The starting design is a 92-residue helical minibinder that lays its first two helices against the DNA-binding protein HU-beta from Schwartzia succinivorans.

Target: MSKKNKKKAAKQAVVAKAAPKAAPKADDKKVVNKGMLVDAVAEKLEGAISKKDTKAVLDAVLATVVEKVGKGGEVRLVGFGTFKQTHRAARTGRNPQTGAAIQIKASDAFTFRSSIKF

Starting design: SREERLVRRLRRRLAVLAAILVAYLLSGSPEVADIAERSAERTVAEARRLPPAVRRRVFREERRRLGEEYGEDPEAARAVERMFDRLEREAN

Co-folded model of the target and the binder:
């Protein structure tokens, strides 16, 4: 089986550079890194384009998403989802250890909003 | 049969080429454009291995299918239409 149910990841654990604390429950799903993704896509394409070309296309798409979103735009992929920055306004919060008021700065985050239903 | 294999390969190449062209629309990358061109050349070569009637049927069927697949993205749908217009000129 080459194309399989996406809910099933291969074995895995990404030890995030020896992260001090892993999530407490085991996850049977594998983490797929970029190289593994390129390999899987190239295999799915059955040689229509080389692995080198597959990686080049993937890199170009990812780089473009980062560039467009970084300039304040959105990248909307019909049937997949939308990449954008999400703005969080400045606000007043509390230091959770002292209760003192603190100023929480405005921020922007790179986000993805999926339109895929599983 | 050999014809069935060639038809399957042609359908796959058409879908892949469409995907590369959409990636090019998104990125504007000269490298992706070059990949698309090489893929188009190989697609024409593969199409020419089929009898003309078979090749025209596959192009017609895949134009419809891929047009529907990309139909909610007008720019992608137009790129797919232009792709088939070119392939049909070059293979036929």

The binder's Val16, Ile20, Leu26, Ser27, Val32 and Ile35 cover a mostly nonpolar stretch of the target, running from Leu45 through a short loop and along a helix to Val61. Binder arginines add salt bridges and backbone hydrogen bonds. All structures and outcomes here are computed predictions, with no experiment to confirm them. Each round mutates the best design so far, the parent, and is compared with it.

Problem: Binder Ser27, on helix 1, rests against the target's Ala60. Would S27R tighten or loosen the predicted grip?

Solution: Loosen it, by a lot. No reliable binding pose emerges, probably because a long, charged arginine fits poorly against this nonpolar surface.

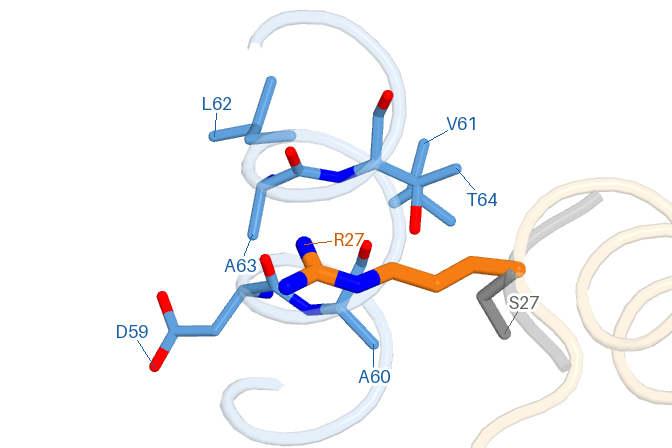
S27R overlaid on the parent's pose near target Ala60 and Val61, with the old side chain gray, the new one orange and target residues blue. Each close-up shows one of several predicted models, with close polar atoms joined by dashes; a bond that most other predictions lack is treated as absent in the text.

Problem: Binder Leu26, on helix 1, touches target Val61. Does L26F push the predicted affinity up or down?

Solution: Up, sharply, and this becomes the parent. The pose shifts, and Phe26 contacts the target's Val61, Thr64, Val65, Lys68 and Val75. The broad ring appears to cover a largely hydrophobic patch that leucine only partly reaches.

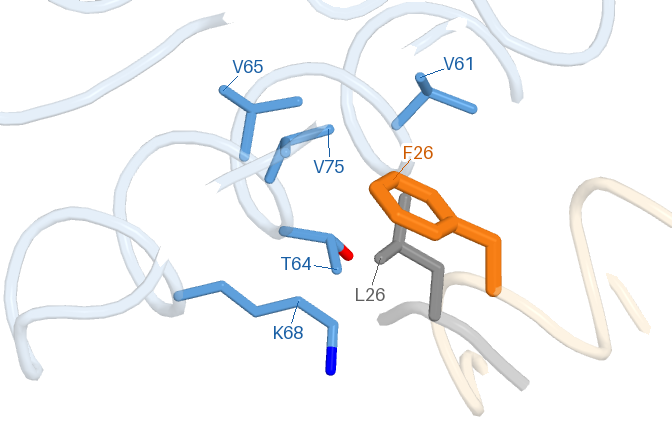
L26F with target Val61, Thr64, Val65, Lys68 and Val75.

Problem: On binder helix 1, Ala23 grazes target Val57 and Val61, while Ser27 meets Ala60. Is A23M/S27Y something I'd regret ordering?

Solution: Probably; predicted binding gets far worse, with no convincing pose. Two larger side chains may crowd the target helix, though their effects can't be separated.

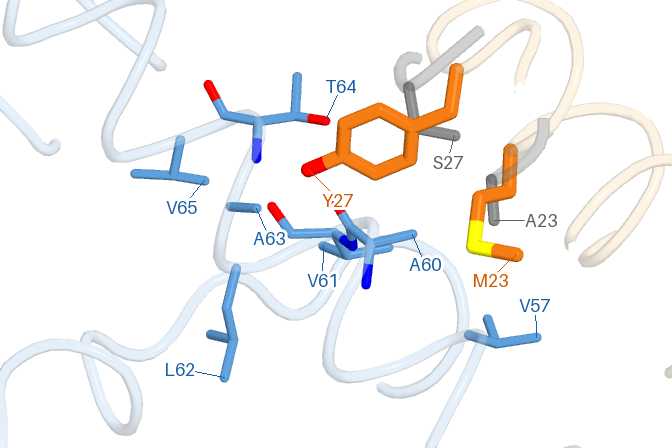
A23M/S27Y overlaid on the parent's pose, near target Val57, Ala60 and Val61.

Problem: Binder Ile35, on helix 2, lies against target Asp53 and Val57. Would I35H strengthen or weaken the modelled hold?

Solution: Weaken it greatly, leaving the binder's placement uncertain. A flat, polar histidine is presumably a poor substitute for branched hydrocarbon against the valine.

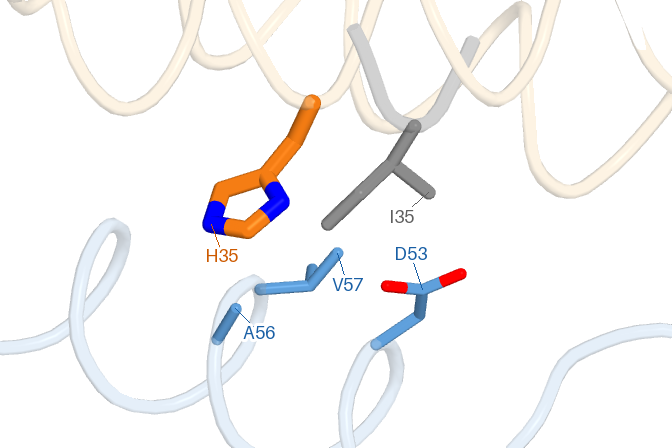
I35H beside target Asp53, Ala56 and Val57.

Problem: Binder Arg13, on helix 1, touches target Ala48 and hydrogen-bonds to its backbone; Tyr70, on binder helix 3, makes no lasting contact. I'd welcome your opinion on whether R13E/Y70L moves the computed affinity up or down.

Solution: Down. Glu13 still touches Ala48 but loses the hydrogen bond, while binder Arg42 gains one to that backbone as the pose shifts. Glutamate cannot donate a hydrogen bond as arginine does, which may matter, but Y70L could also contribute.

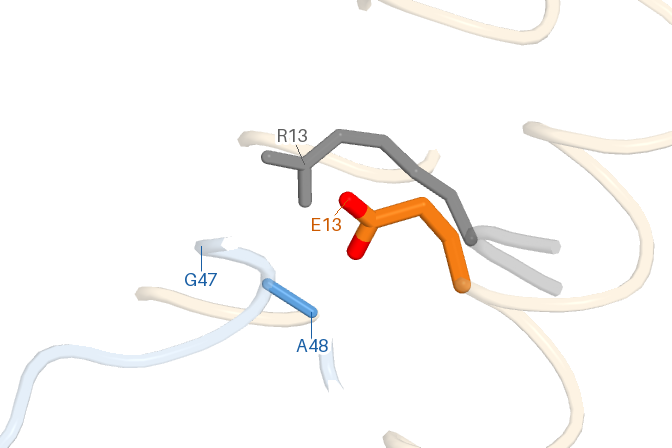
R13E beside target Gly47 and Ala48.

Problem: On binder helix 2, Val32 contacts target Val57, and Arg38 forms a salt bridge with target Asp53. Would I regret ordering V32L/R38N?

Solution: Probably; binding is predicted to be much worse. Leu32 reaches both Val57 and Ala60, but the salt bridge disappears, the pose shifts and binder Ile35 loses Val57. The missing charge, the extra bulk or both could be responsible.

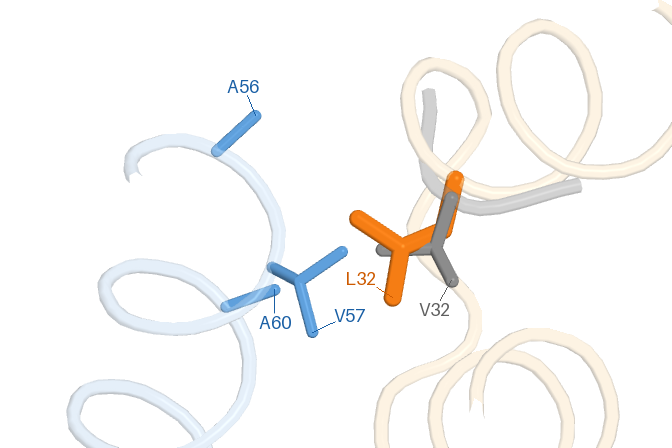
V32L with target Ala56, Val57 and Ala60.

Problem: Binder Val16, on helix 1, sits against Ala48 in the target's loop, and Arg38 pairs with target Asp53. Would V16M/R38S tighten or loosen the predicted grip?

Solution: Loosen it severely, with no dependable pose. Both variants lacking Arg38 fare badly, hinting that its salt bridge matters, although each carries a second mutation.

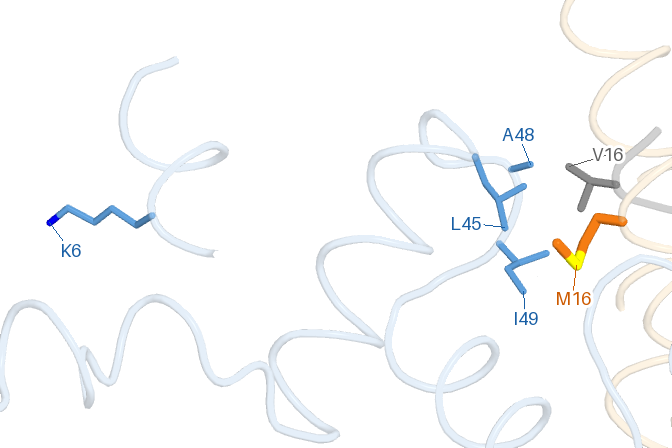
V16M near target Leu45, Ala48 and Ile49.

Problem: On binder helix 2, Glu31 touches target Ala56, and Ile35 covers Asp53 and Val57. Does E31R/I35Y send the expected affinity up or down?

Solution: Far down, and the binder cannot be placed reliably. Tyrosine may be too bulky for position 35, but the charge reversal at 31 clouds the explanation.

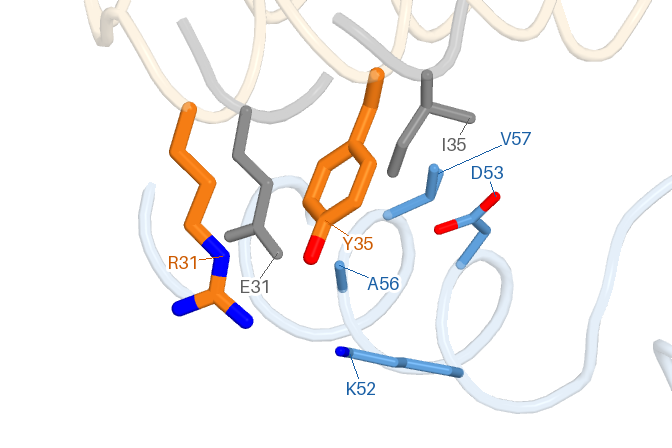
E31R/I35Y with target Lys52, Asp53, Ala56 and Val57.

Problem: Binder Ala19, on helix 1, contacts target Ala10. Is A19M an order I'd regret, binding-wise?

Solution: Not really; predicted binding is about the same, and the parent stays. Met19 touches the same alanine, so its extra length seems to be accommodated without adding anything useful.

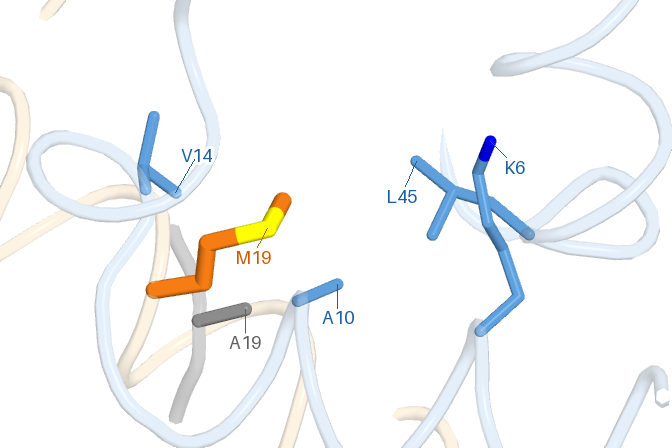
A19M among target Lys6, Ala10, Val14 and Leu45.

Problem: Binder Ile35 rests on target Asp53 and Val57. Would I35R firm up or relax the modelled grip?

Solution: Relax it drastically, and no trustworthy pose remains. Arginine could in principle pair with the aspartate, but compact nonpolar packing appears to count for more here.

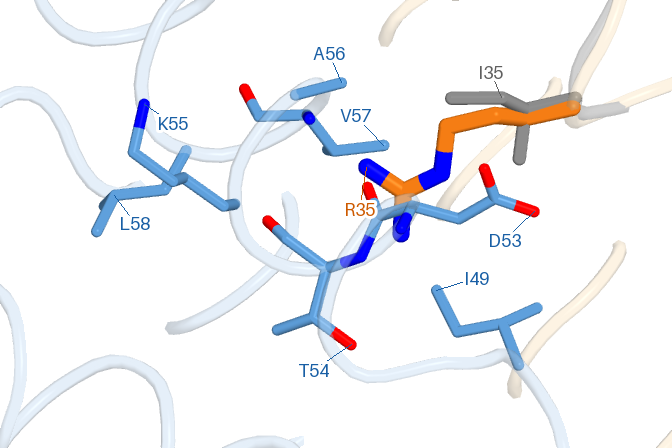
I35R overlaid on the parent's pose, near target Asp53 and Val57.

Problem: Binder Val32 nestles against target Val57. What's your view: does V32Y raise or lower the predicted affinity?

Solution: It lowers it steeply, leaving no clear binding arrangement. Together with the earlier variant containing Leu32, this suggests there is little room for anything larger than valine.

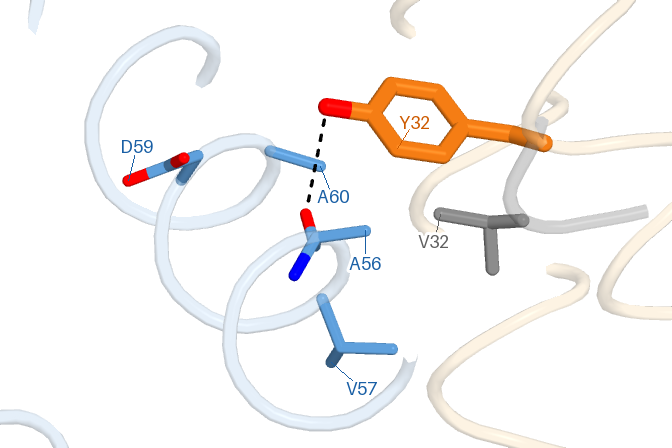
V32Y beside target Ala56, Val57, Asp59 and Ala60.

Problem: Binder Phe26 covers the patch around target Val61 and Val65, while Ile35 meets Asp53 and Val57. Would I be sorry to have ordered F26L/I35F?

Solution: Probably; computed binding is far worse, and the pose is uncertain. The pair undoes an earlier gain and puts another ring at position 35, so both mutations plausibly hurt.

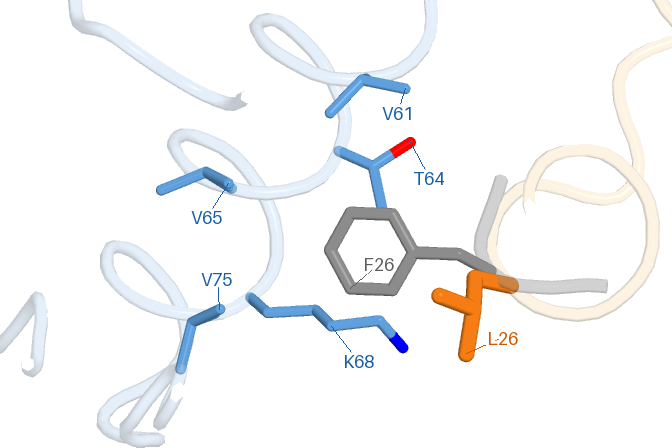
F26L overlaid on the parent's pose, with target Val61, Val65 and Val75.

Problem: On binder helix 1, Ile20 touches Ile49 in the target's loop, and Ser27 touches target Ala60. Would I20L/S27T tighten or loosen the predicted grip?

Solution: Tighten it, and both mutations join Phe26 in the new parent. Leu20 keeps the Ile49 contact, while Thr27 reaches Val61 as well as Ala60. The pose shifts, and Asp73, in a binder loop, gains a salt bridge to target Lys11. Threonine's extra methyl group may fill a small gap, though neither mutation is tested alone.

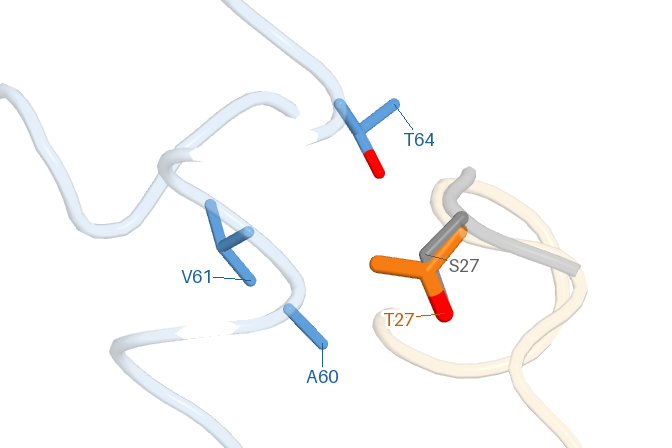
S27T with target Ala60, Val61 and Thr64.

Problem: In this parent, Phe26 still contacts target Val61, Thr64, Val65, Lys68 and Val75. Does F26L alone push the modelled affinity up or down?

Solution: Down. Leu26 keeps only Val61 and Thr64, the pose shifts, and binder Asp73 loses its salt bridge. This supports the idea that the ring's wider reach is what makes phenylalanine valuable.

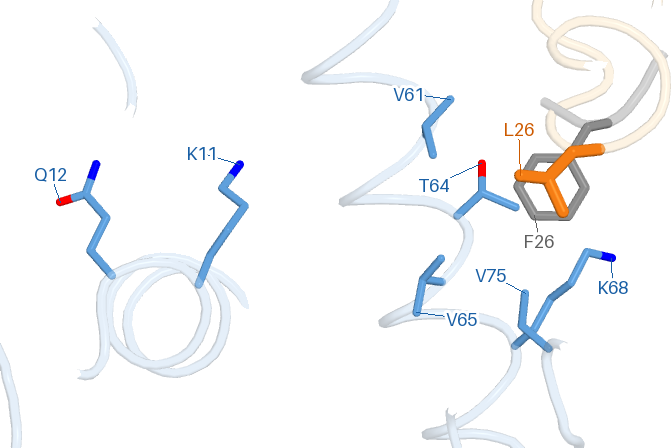
F26L with target Lys11, Val61, Thr64, Val65, Lys68 and Val75.

Problem: Binder Glu31 leans on target Ala56. Is E31V something I'd regret ordering?

Solution: Not really; expected binding is roughly unchanged, so the parent keeps Glu31. Val31 only brushes Ala56, and the shifted pose lacks the bridge from binder Asp73 to target Lys11. Apparently neither that bridge nor the glutamate is essential.

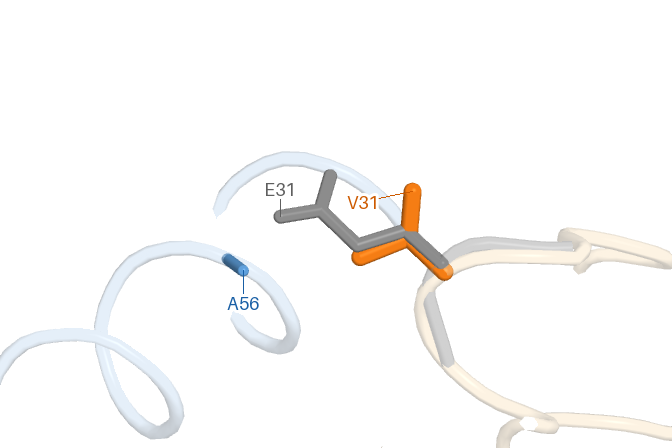
E31V beside target Ala56.

Problem: The binder's Arg48, on helix 2, has no consistent contact with the target. Would R48K tighten or loosen the computed grip?

Solution: Neither, likely, and the parent stands. Lys48 makes no lasting contact either and keeps the positive charge, so the target probably sees little difference.

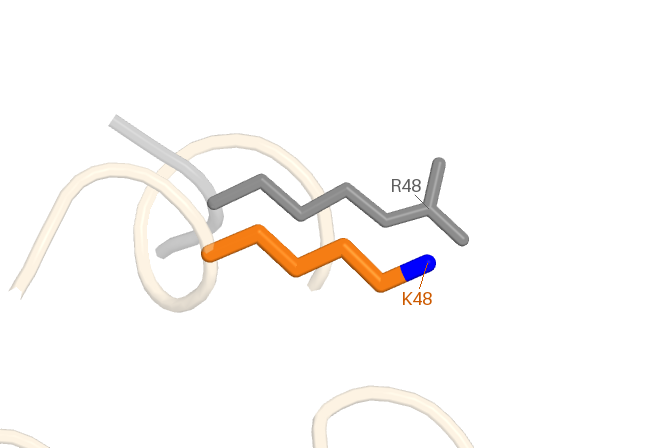
R48K on the binder, with no target residue close enough to draw.

Problem: Binder Thr27 contacts target Ala60 and Val61, while Arg65, on binder helix 3, has no regular partner on the target. Would you expect T27Y/R65D to move affinity up or down?

Solution: Far down, in the prediction, with no credible pose. R65D could play a part, but every variant with a large residue at 27 fares badly, which points to crowding.

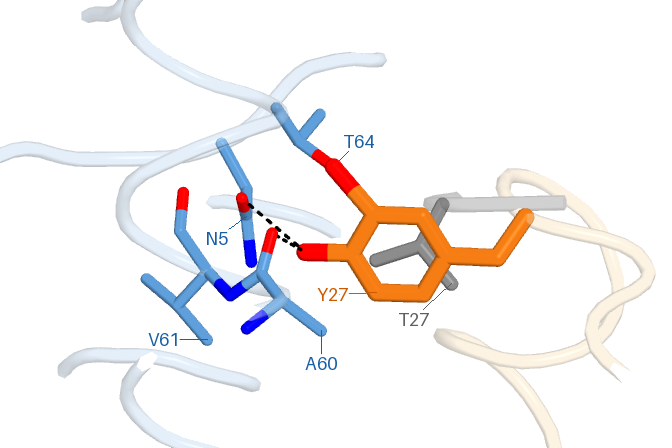
T27Y near target Ala60, Val61 and Thr64.

The best design overall carries I20L/L26F/S27T. Its interface is modelled with confidence, and it is predicted to bind far better than the starting design.

Final design: SREERLVRRLRRRLAVLAALLVAYLFTGSPEVADIAERSAERTVAEARRLPPAVRRRVFREERRRLGEEYGEDPEAARAVERMFDRLEREAN

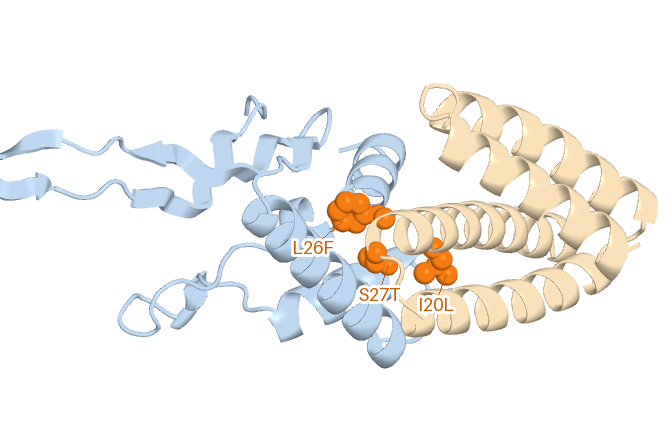
The final complex, with the target pale blue, the binder pale orange and the side chains changed by I20L/L26F/S27T as orange spheres.

So what does HU-beta want from a binder? The predictions most clearly favor phenylalanine at binder position 26, spread across the target's Val61, Thr64, Val65, Lys68 and Val75. Around it, they favor modest side chains that fit closely: threonine at 27 against target Ala60 and Val61, introduced together with leucine at 20 against target Ile49, and valine at 32 and isoleucine at 35 over target Val57.

Polar contacts border this nonpolar core. Binder Arg13 hydrogen-bonds to the target's Ala48 backbone and Arg38 pairs with target Asp53; both look worth keeping, though they are replaced only in double mutants. Binder Arg12 pairs with target Glu46 but goes untested. Positions 19, 31 and 48 each tolerate a substitution without gaining from it. Above all, the predictions argue against shrinking Phe26 to leucine, putting bulky residues at 27 or 32, or trading Ile35 for a ring or a charge.